The target is a bacterial transcriptional regulator of the AsnC family, and the sequence used here may be one domain of it. The site consists mainly of a helix, a nearby β-strand and the loop that joins them.

Target sequence: MTNAIVLLHVLPDAINVVAQKLVEIRGISEVHSVGGRFDLVAIIRARDNDDLATIVTEKMLKILGITSSETLISYRVISSYDMESTFSLGAEGA

The binder is a nanobody of 118 residues, with this starting sequence: EVQLVESGGGLVQPGGSLRLSCTASGMIGSIYNMGWYRQAPGNQRELAATIYSNGRTEYADSVKGRFTISRDKNTVYLQMNSLKPEDTAVYYCHLVLRLRRGTHKVYWGQGTQVTVSS

A model of the two together, with the target as the first chain:
Amino acid sequence: MTNAIVLLHVLPDAINVVAQKLVEIRGISEVHSVGGRFDLVAIIRARDNDDLATIVTEKMLKILGITSSETLISYRVISSYDMESTFSLGAEGA
Amino acid sequence: EVQLVESGGGLVQPGGSLRLSCTASGMIGSIYNMGWYRQAPGNQRELAATIYSNGRTEYADSVKGRFTISRDKNTVYLQMNSLKPEDTAVYYCHLVLRLRRGTHKVYWGQGTQVTVSS
Repeated sequence: MTNAIVLLHVLPDAINVVAQKLVEIRGISEVHSVGGRFDLVAIIRARDNDDLATIVTEKMLKILGITSSETLISYRVISSYDMESTFSLGAEGA
Repeated sequence: EVQLVESGGGLVQPGGSLRLSCTASGMIGSIYNMGWYRQAPGNQRELAATIYSNGRTEYADSVKGRFTISRDKNTVYLQMNSLKPEDTAVYYCHLVLRLRRGTHKVYWGQGTQVTVSS
């Protein structure tokens, strides 16, 4: 399993439409509309690096309105709250 | 700075052929893929064909066997044979550049009209 964070620039008129289309793509667990240097941040949980490449270059970048992407592959995920498999552990650790 | 120059559109009768071309210039980075999307009036823009830097191609089901995509350096071609009225659309050149590992930029051409009618 490969976790990644994808930073996106999107045409101003298209941010909400693109975000909605992104969440429909298999492997994209959540999309954040953000302020700052980027417009959207997509959280991807892919099977492997080949699957990650497919999600980004063959699915995501085909969405009209996306002008650029920067993919940050996670080496490790460190969290006090693990949404994936240990939801009760995160709550108990508080 | 990045420019896409499209040509080859026009009016043709059903069963006819057209060849679209698109030349990319002003690039920083390398071509990841180039291709063609099309948009008929009242419809969403859809992929027609794309070719990746490793030579792999992808076609919409509606054009398989009739359209052929190819690339020579910075120019992509779409050979469109056996054209049908439903192929009538504006065809947009699509370019994905790889600036560095994990970083891509997307560019679109201005579009060229293809009209298939008697």

All structures and binding changes come from a prediction model and its scoring of each interface, not from measurement.

In the starting complex, binder CDR3 residues Gly102, His104 and Val106 form backbone hydrogen bonds with target strand residues Thr71, Ser69 and Thr67. CDR1 and CDR2 face the target helix bearing Thr57, Glu58, Leu61 and Lys62, while framework residues Arg45 and Trp108 rest against target Leu64 in the loop. Both chains have a Glu58. Every substitution is in the binder, and each mutant is compared with the parent sequence, meaning the best design up to that point.

The first mutant, V106I, alters a valine that lies against target Leu61 and Thr67. Predicted affinity increases, and the mutant becomes the parent sequence. Ile106 keeps these contacts and the backbone bond and also reaches target Ile66, although binder Tyr37 loses contact with target Lys62. The extra methyl group probably fills the hydrophobic space between helix and strand more completely.

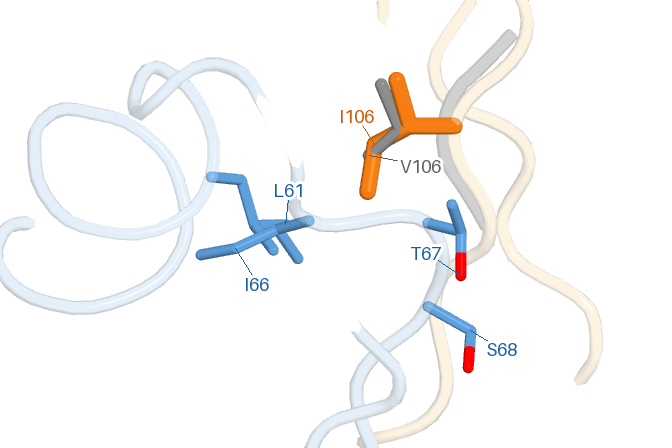
V106I is shown with target Leu61, Ile66, Thr67 and Ser68, with the old side chain in gray, the new one in orange and target residues in blue. These views use one predicted model apiece and draw its polar contacts as dashes; the description keeps to bonds found in a majority of the models.

G102L and T103V together replace a glycine held to target Thr71 through its backbone and a threonine that only grazes target Ser69 and Glu70. The pair is computed to be favorable and is carried forward. Leu102 retains the backbone bond and adds packing against target Thr71 and Ile73, while Val103 settles against target Glu70. Both may help by adding nonpolar contact along the paired strands, but their shares cannot be separated.

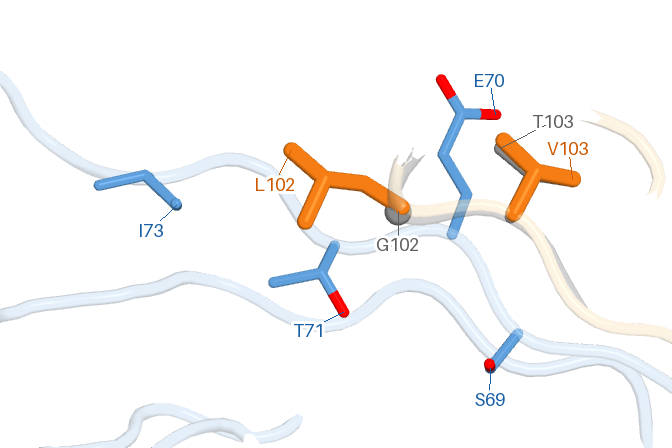
G102L and T103V are shown beside target Ser69, Glu70, Thr71 and Ile73.

K105D reverses the charge of a lysine that leans on target Ser68. The mutant is inferior by the score, so Lys105 stays. Asp105 makes only marginal contact with target Thr67 and Ser68, though binder Ile106 now meets Ser68. Aspartate is a poor strand former, which may make it a bad fit in this paired segment.

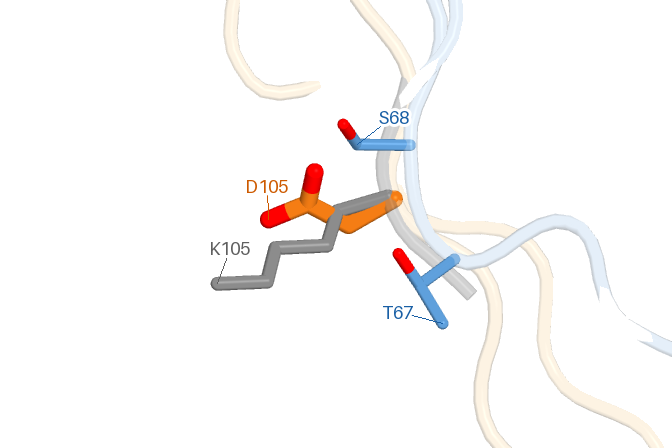
K105D is shown with target Thr67 and Ser68.

In CDR1, Y32K replaces a tyrosine that both contacts and hydrogen-bonds to target Thr57. Predicted affinity is essentially unchanged, and the substitution is not adopted. Lys32 touches Thr57 without the hydrogen bond, and binder His104 gains a contact with the same residue. The tyrosine's hydrogen bond therefore seems dispensable.

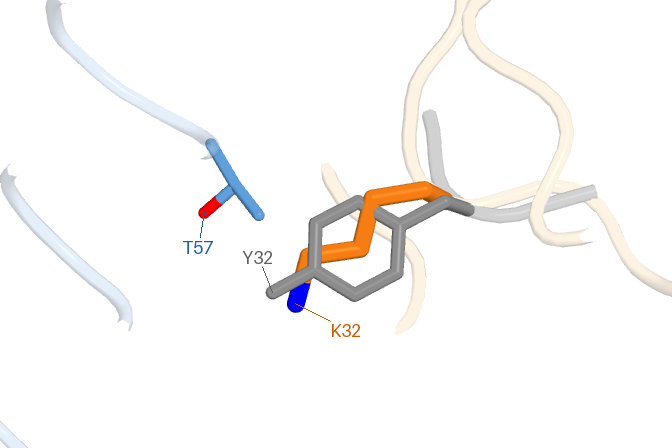
Y32K is shown next to target Thr57.

Y32H exchanges the same tyrosine, with its hydrogen bond and packing at target Thr57, for a smaller ring. This mutant is superior by the score and becomes the parent sequence. His32 keeps the packing and loses the hydrogen bond, just as lysine does, so the contacts do not explain its advantage.

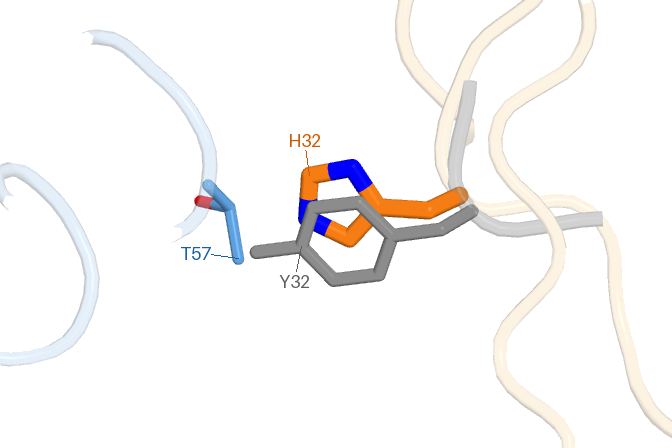
Y32H is shown next to target Thr57.

K105H puts a histidine in place of the lysine lying on target Ser68. Predicted affinity decreases, and the lysine is retained. His105 still contacts Ser68, but binder Tyr37 loses a contact that it makes with target Leu64 in the parent sequence. Touching Ser68 is apparently not sufficient, and the cause of the decrease is unclear.

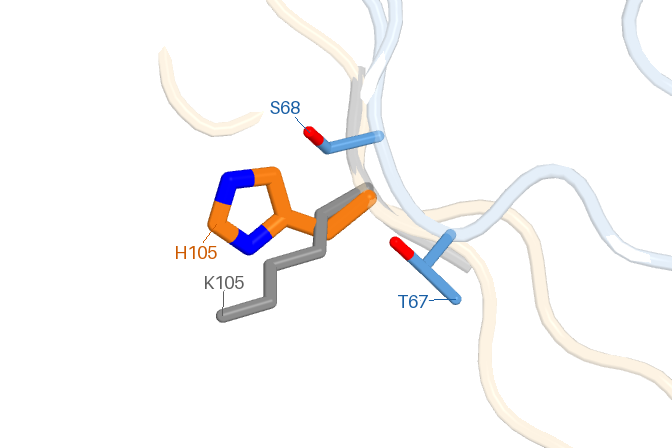
K105H is shown with target Thr67 and Ser68.

The next mutant combines R100N and I106L. Binder Arg100, initially in a salt bridge with target Glu70, now only brushes it, whereas Ile106 sits against target Leu61, Ile66 and Thr67. The combination is computed to be unfavorable and is dropped. Asn100 has no stable target contact, Leu106 keeps the backbone bond but misses Ile66, and binder Lys105 comes away from target Ser68. Leucine may suit the strand less well than β-branched isoleucine, although removal of the arginine could also contribute.

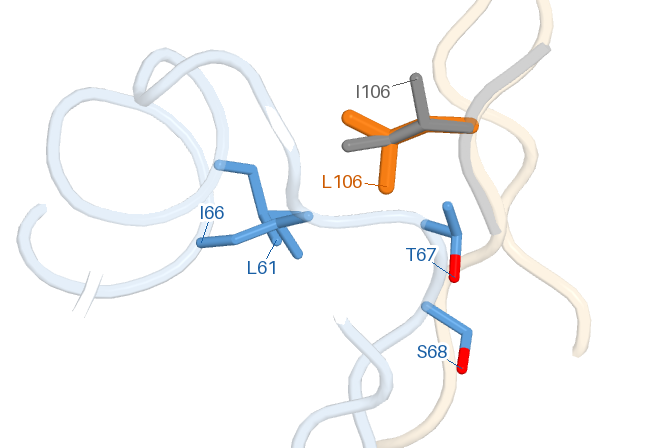
I106L is shown with target Leu61, Ile66, Thr67 and Ser68.

R56G and E58Q change two charged residues of CDR2. Binder Arg56 forms a salt bridge with target Glu58, and binder Glu58 forms one with target Lys62 while lying near the like charge of target Glu58. Predicted affinity decreases sharply, and the parent sequence stands. Gly56 makes no lasting contact, Gln58 holds Lys62 by a hydrogen bond alone, and binder Tyr52 leaves target Glu58. Losing the salt bridges probably outweighs any relief of repulsion between the glutamates.

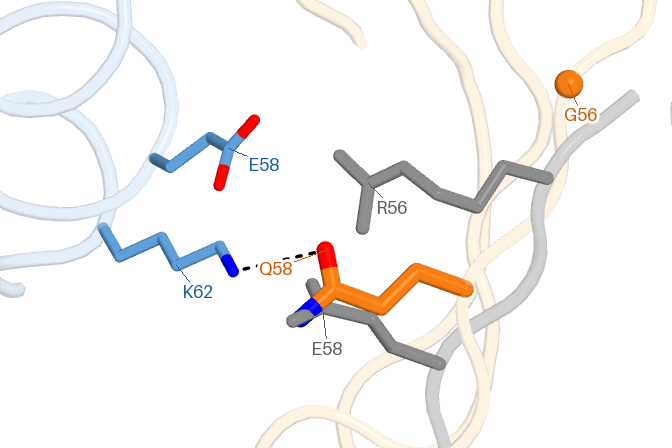
R56G and E58Q are shown facing target Glu58 and Lys62.

H32Y and I106H restore tyrosine where histidine touches target Thr57 and replace the isoleucine that meets target Leu61, Ile66 and Thr67. By the score, the mutant is far inferior, and it is discarded. Tyr32 regains its hydrogen bond and reaches Leu61, and His106 keeps the isoleucine's partners. Binder Val96 gains contact with Leu61 as His104 loses it, and Tyr37 meets target Lys62. The reversion undoes an earlier gain, and a polar ring at position 106 is probably costly to bury in this hydrophobic patch.

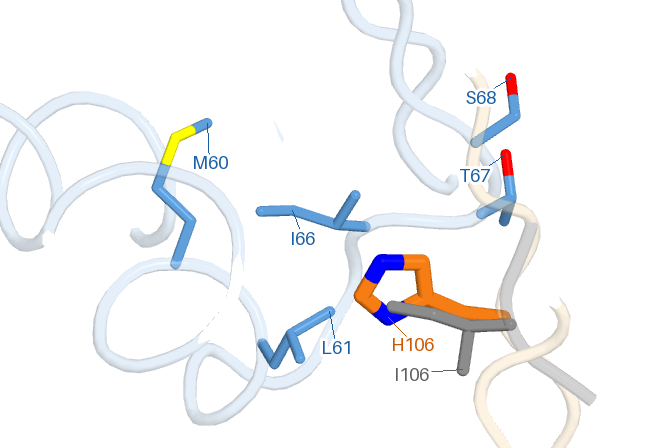
I106H is shown among target Met60, Leu61, Ile66, Thr67 and Ser68.

H32Y is then paired with I106N, again changing the residues that cover target Thr57 and the Leu61 and Ile66 patch. This pair is computed to be strongly unfavorable and is not kept. Tyr32 touches Thr57 without a hydrogen bond, and binder Tyr37 shifts from target Leu64 to Lys62. Asn106 hydrogen-bonds to the backbone of target Leu61 and Ile66 but no longer packs against Ile66. These polar bonds seem a poor exchange for hydrophobic burial, though the reversion may share the cost.

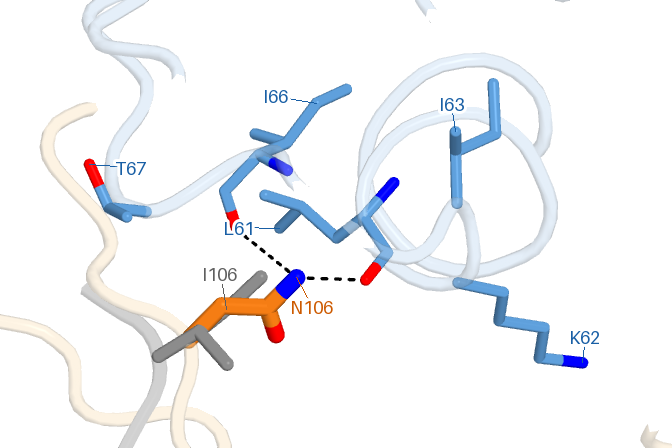
I106N is shown among target Leu61, Lys62, Ile63, Ile66 and Thr67.

R56K and V96Y affect the arginine paired with target Glu58 and a valine at the fringe of target Leu61. A large decrease in predicted affinity follows, leaving the parent sequence in place. Lys56 keeps the charge but finds no steady partner. Tyr96 contacts target Thr57 and Leu61, while binder His32, Tyr52 and Ile106 lose target Thr57, Glu58 and Ile66, respectively. Lysine may lack the reach and geometry of arginine, and the bulky tyrosine may displace its neighbors.

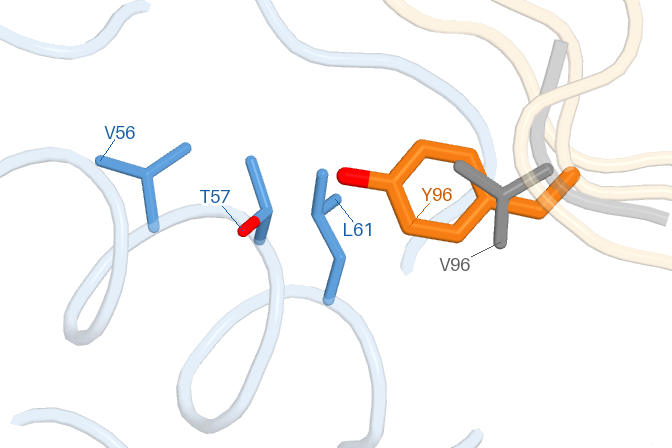
V96Y is shown with target Val56, Thr57 and Leu61.

Y52F removes the hydroxyl of a tyrosine resting on target Glu58, and the accompanying L102I reshapes the leucine on target Thr71 and Ile73. The mutant is markedly inferior by the score and is set aside. Phe52 has no persistent target contact, and Ile102 keeps its interactions with Thr71 but falls short of Ile73. The hydroxyl may suit the acidic neighbor, and leucine's more distant branch may supply needed reach, so either loss could be responsible.

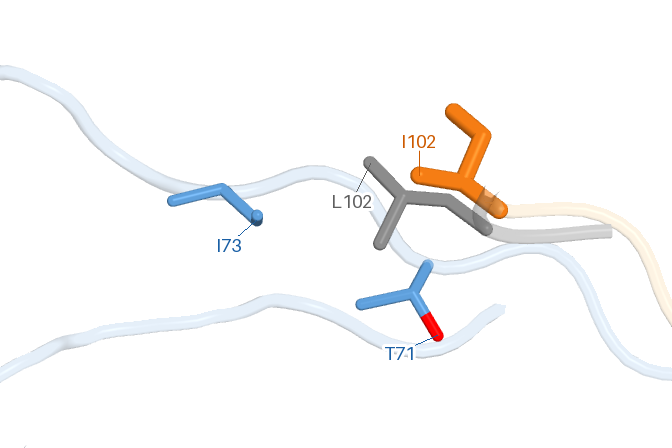
L102I is shown beside target Thr71 and Ile73.

V96L and H104Y enlarge the valine that scarcely reaches target Leu61 and the histidine that contacts target Thr57 and Leu61. Predicted affinity increases, and both substitutions enter the parent sequence. Leu96 now packs against Leu61, and Tyr104 keeps the histidine's contacts, including the backbone bond to target Ser69, although binder Ile106 loses target Ile66. Fuller hydrophobic coverage of Leu61 is a plausible reason, but neither substitution is tested alone.

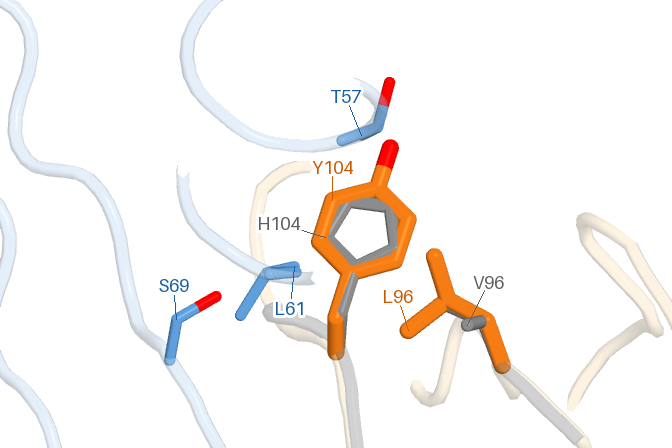
V96L and H104Y are shown with target Thr57, Leu61 and Ser69.

L96D and L102G replace two leucines, one on target Leu61 and the other on target Thr71 and Ile73. The change is computed to be highly unfavorable, and both leucines stay. Asp96 only skims target Thr57 and Leu61, while Gly102 retains just its backbone bond. The likely cost is lost nonpolar packing at both places, compounded by a charge beside Leu61.

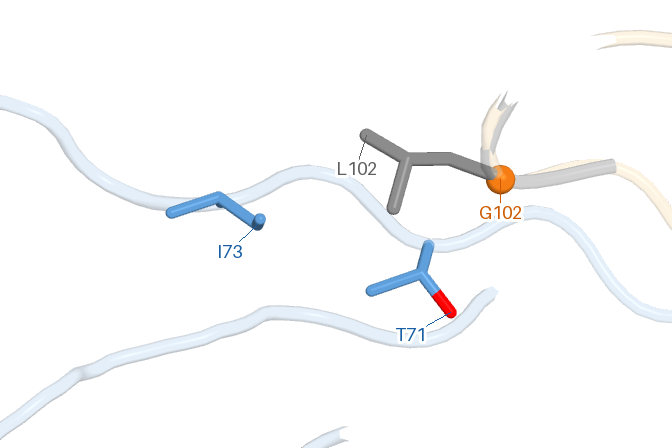
L102G is shown beside target Thr71 and Ile73.

K105T places a short, neutral side chain where lysine contacts target Ser68. The mutant is about equal by the score, and the parent sequence keeps Lys105. Thr105 maintains the Ser68 contact. A positive charge thus appears unnecessary here, and threonine's preference for strands may explain why it is tolerated when aspartate and histidine are not.

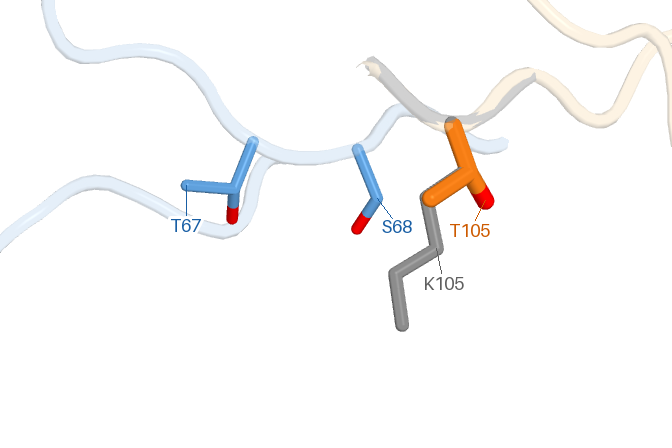
K105T is shown with target Thr67 and Ser68.

R56L and I106T replace the arginine bridging to target Glu58 and the isoleucine lying on target Leu61 and Thr67. Predicted affinity decreases greatly, and neither substitution is retained. Leu56 makes no stable contact with the target. Thr106 preserves the strand pairing and adds hydrogen bonds to the backbone of target Ile66 and Thr67, but gives up the packing. The missing salt bridge and the missing hydrophobic contact may both matter.

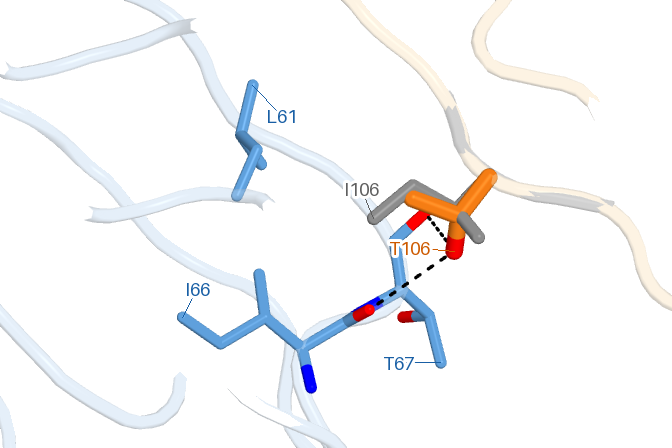
I106T is shown with target Leu61, Ile66 and Thr67.

The best design overall carries Y32H, V96L, G102L, T103V, H104Y and V106I. It is far superior to the starting design by the score, and its interface is predicted with confidence.

Final sequence: EVQLVESGGGLVQPGGSLRLSCTASGMIGSIHNMGWYRQAPGNQRELAATIYSNGRTEYADSVKGRFTISRDKNTVYLQMNSLKPEDTAVYYCHLLLRLRRLVYKIYWGQGTQVTVSS

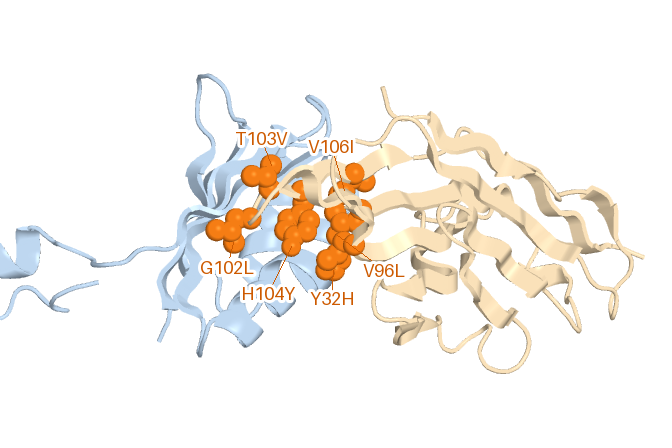
The final complex is shown with the target in pale blue, the binder in pale orange and the side chains that differ from the start as orange spheres.

Against this target, the predictions favor a CDR3 that pairs its backbone with target Thr67, Ser69 and Thr71 and covers the adjacent surface with hydrophobic side chains. Binder Leu96, Tyr104 and Ile106 surround target Leu61, Leu102 extends to target Ile73, and Val103 lies on target Glu70. On the helix, the favored arrangement has binder His32 against target Thr57, binder Arg56 paired with target Glu58, and binder Glu58 paired with target Lys62. Framework residues Tyr37, Arg45 and Trp108 cover target Leu64, but their importance is untested. Binder position 105 accepts lysine or threonine, while aspartate and histidine lower predicted affinity.

The predictions disfavor mutants that put a polar residue at binder position 106, aspartate or tyrosine at 96, glycine or isoleucine at 102, or phenylalanine at 52, as well as those that break the CDR2 salt bridges. Each of these cautions rests on paired substitutions, so the individual costs are uncertain. Overall, they favor closely fitted nonpolar packing with intact charge pairs over additional side-chain hydrogen bonds.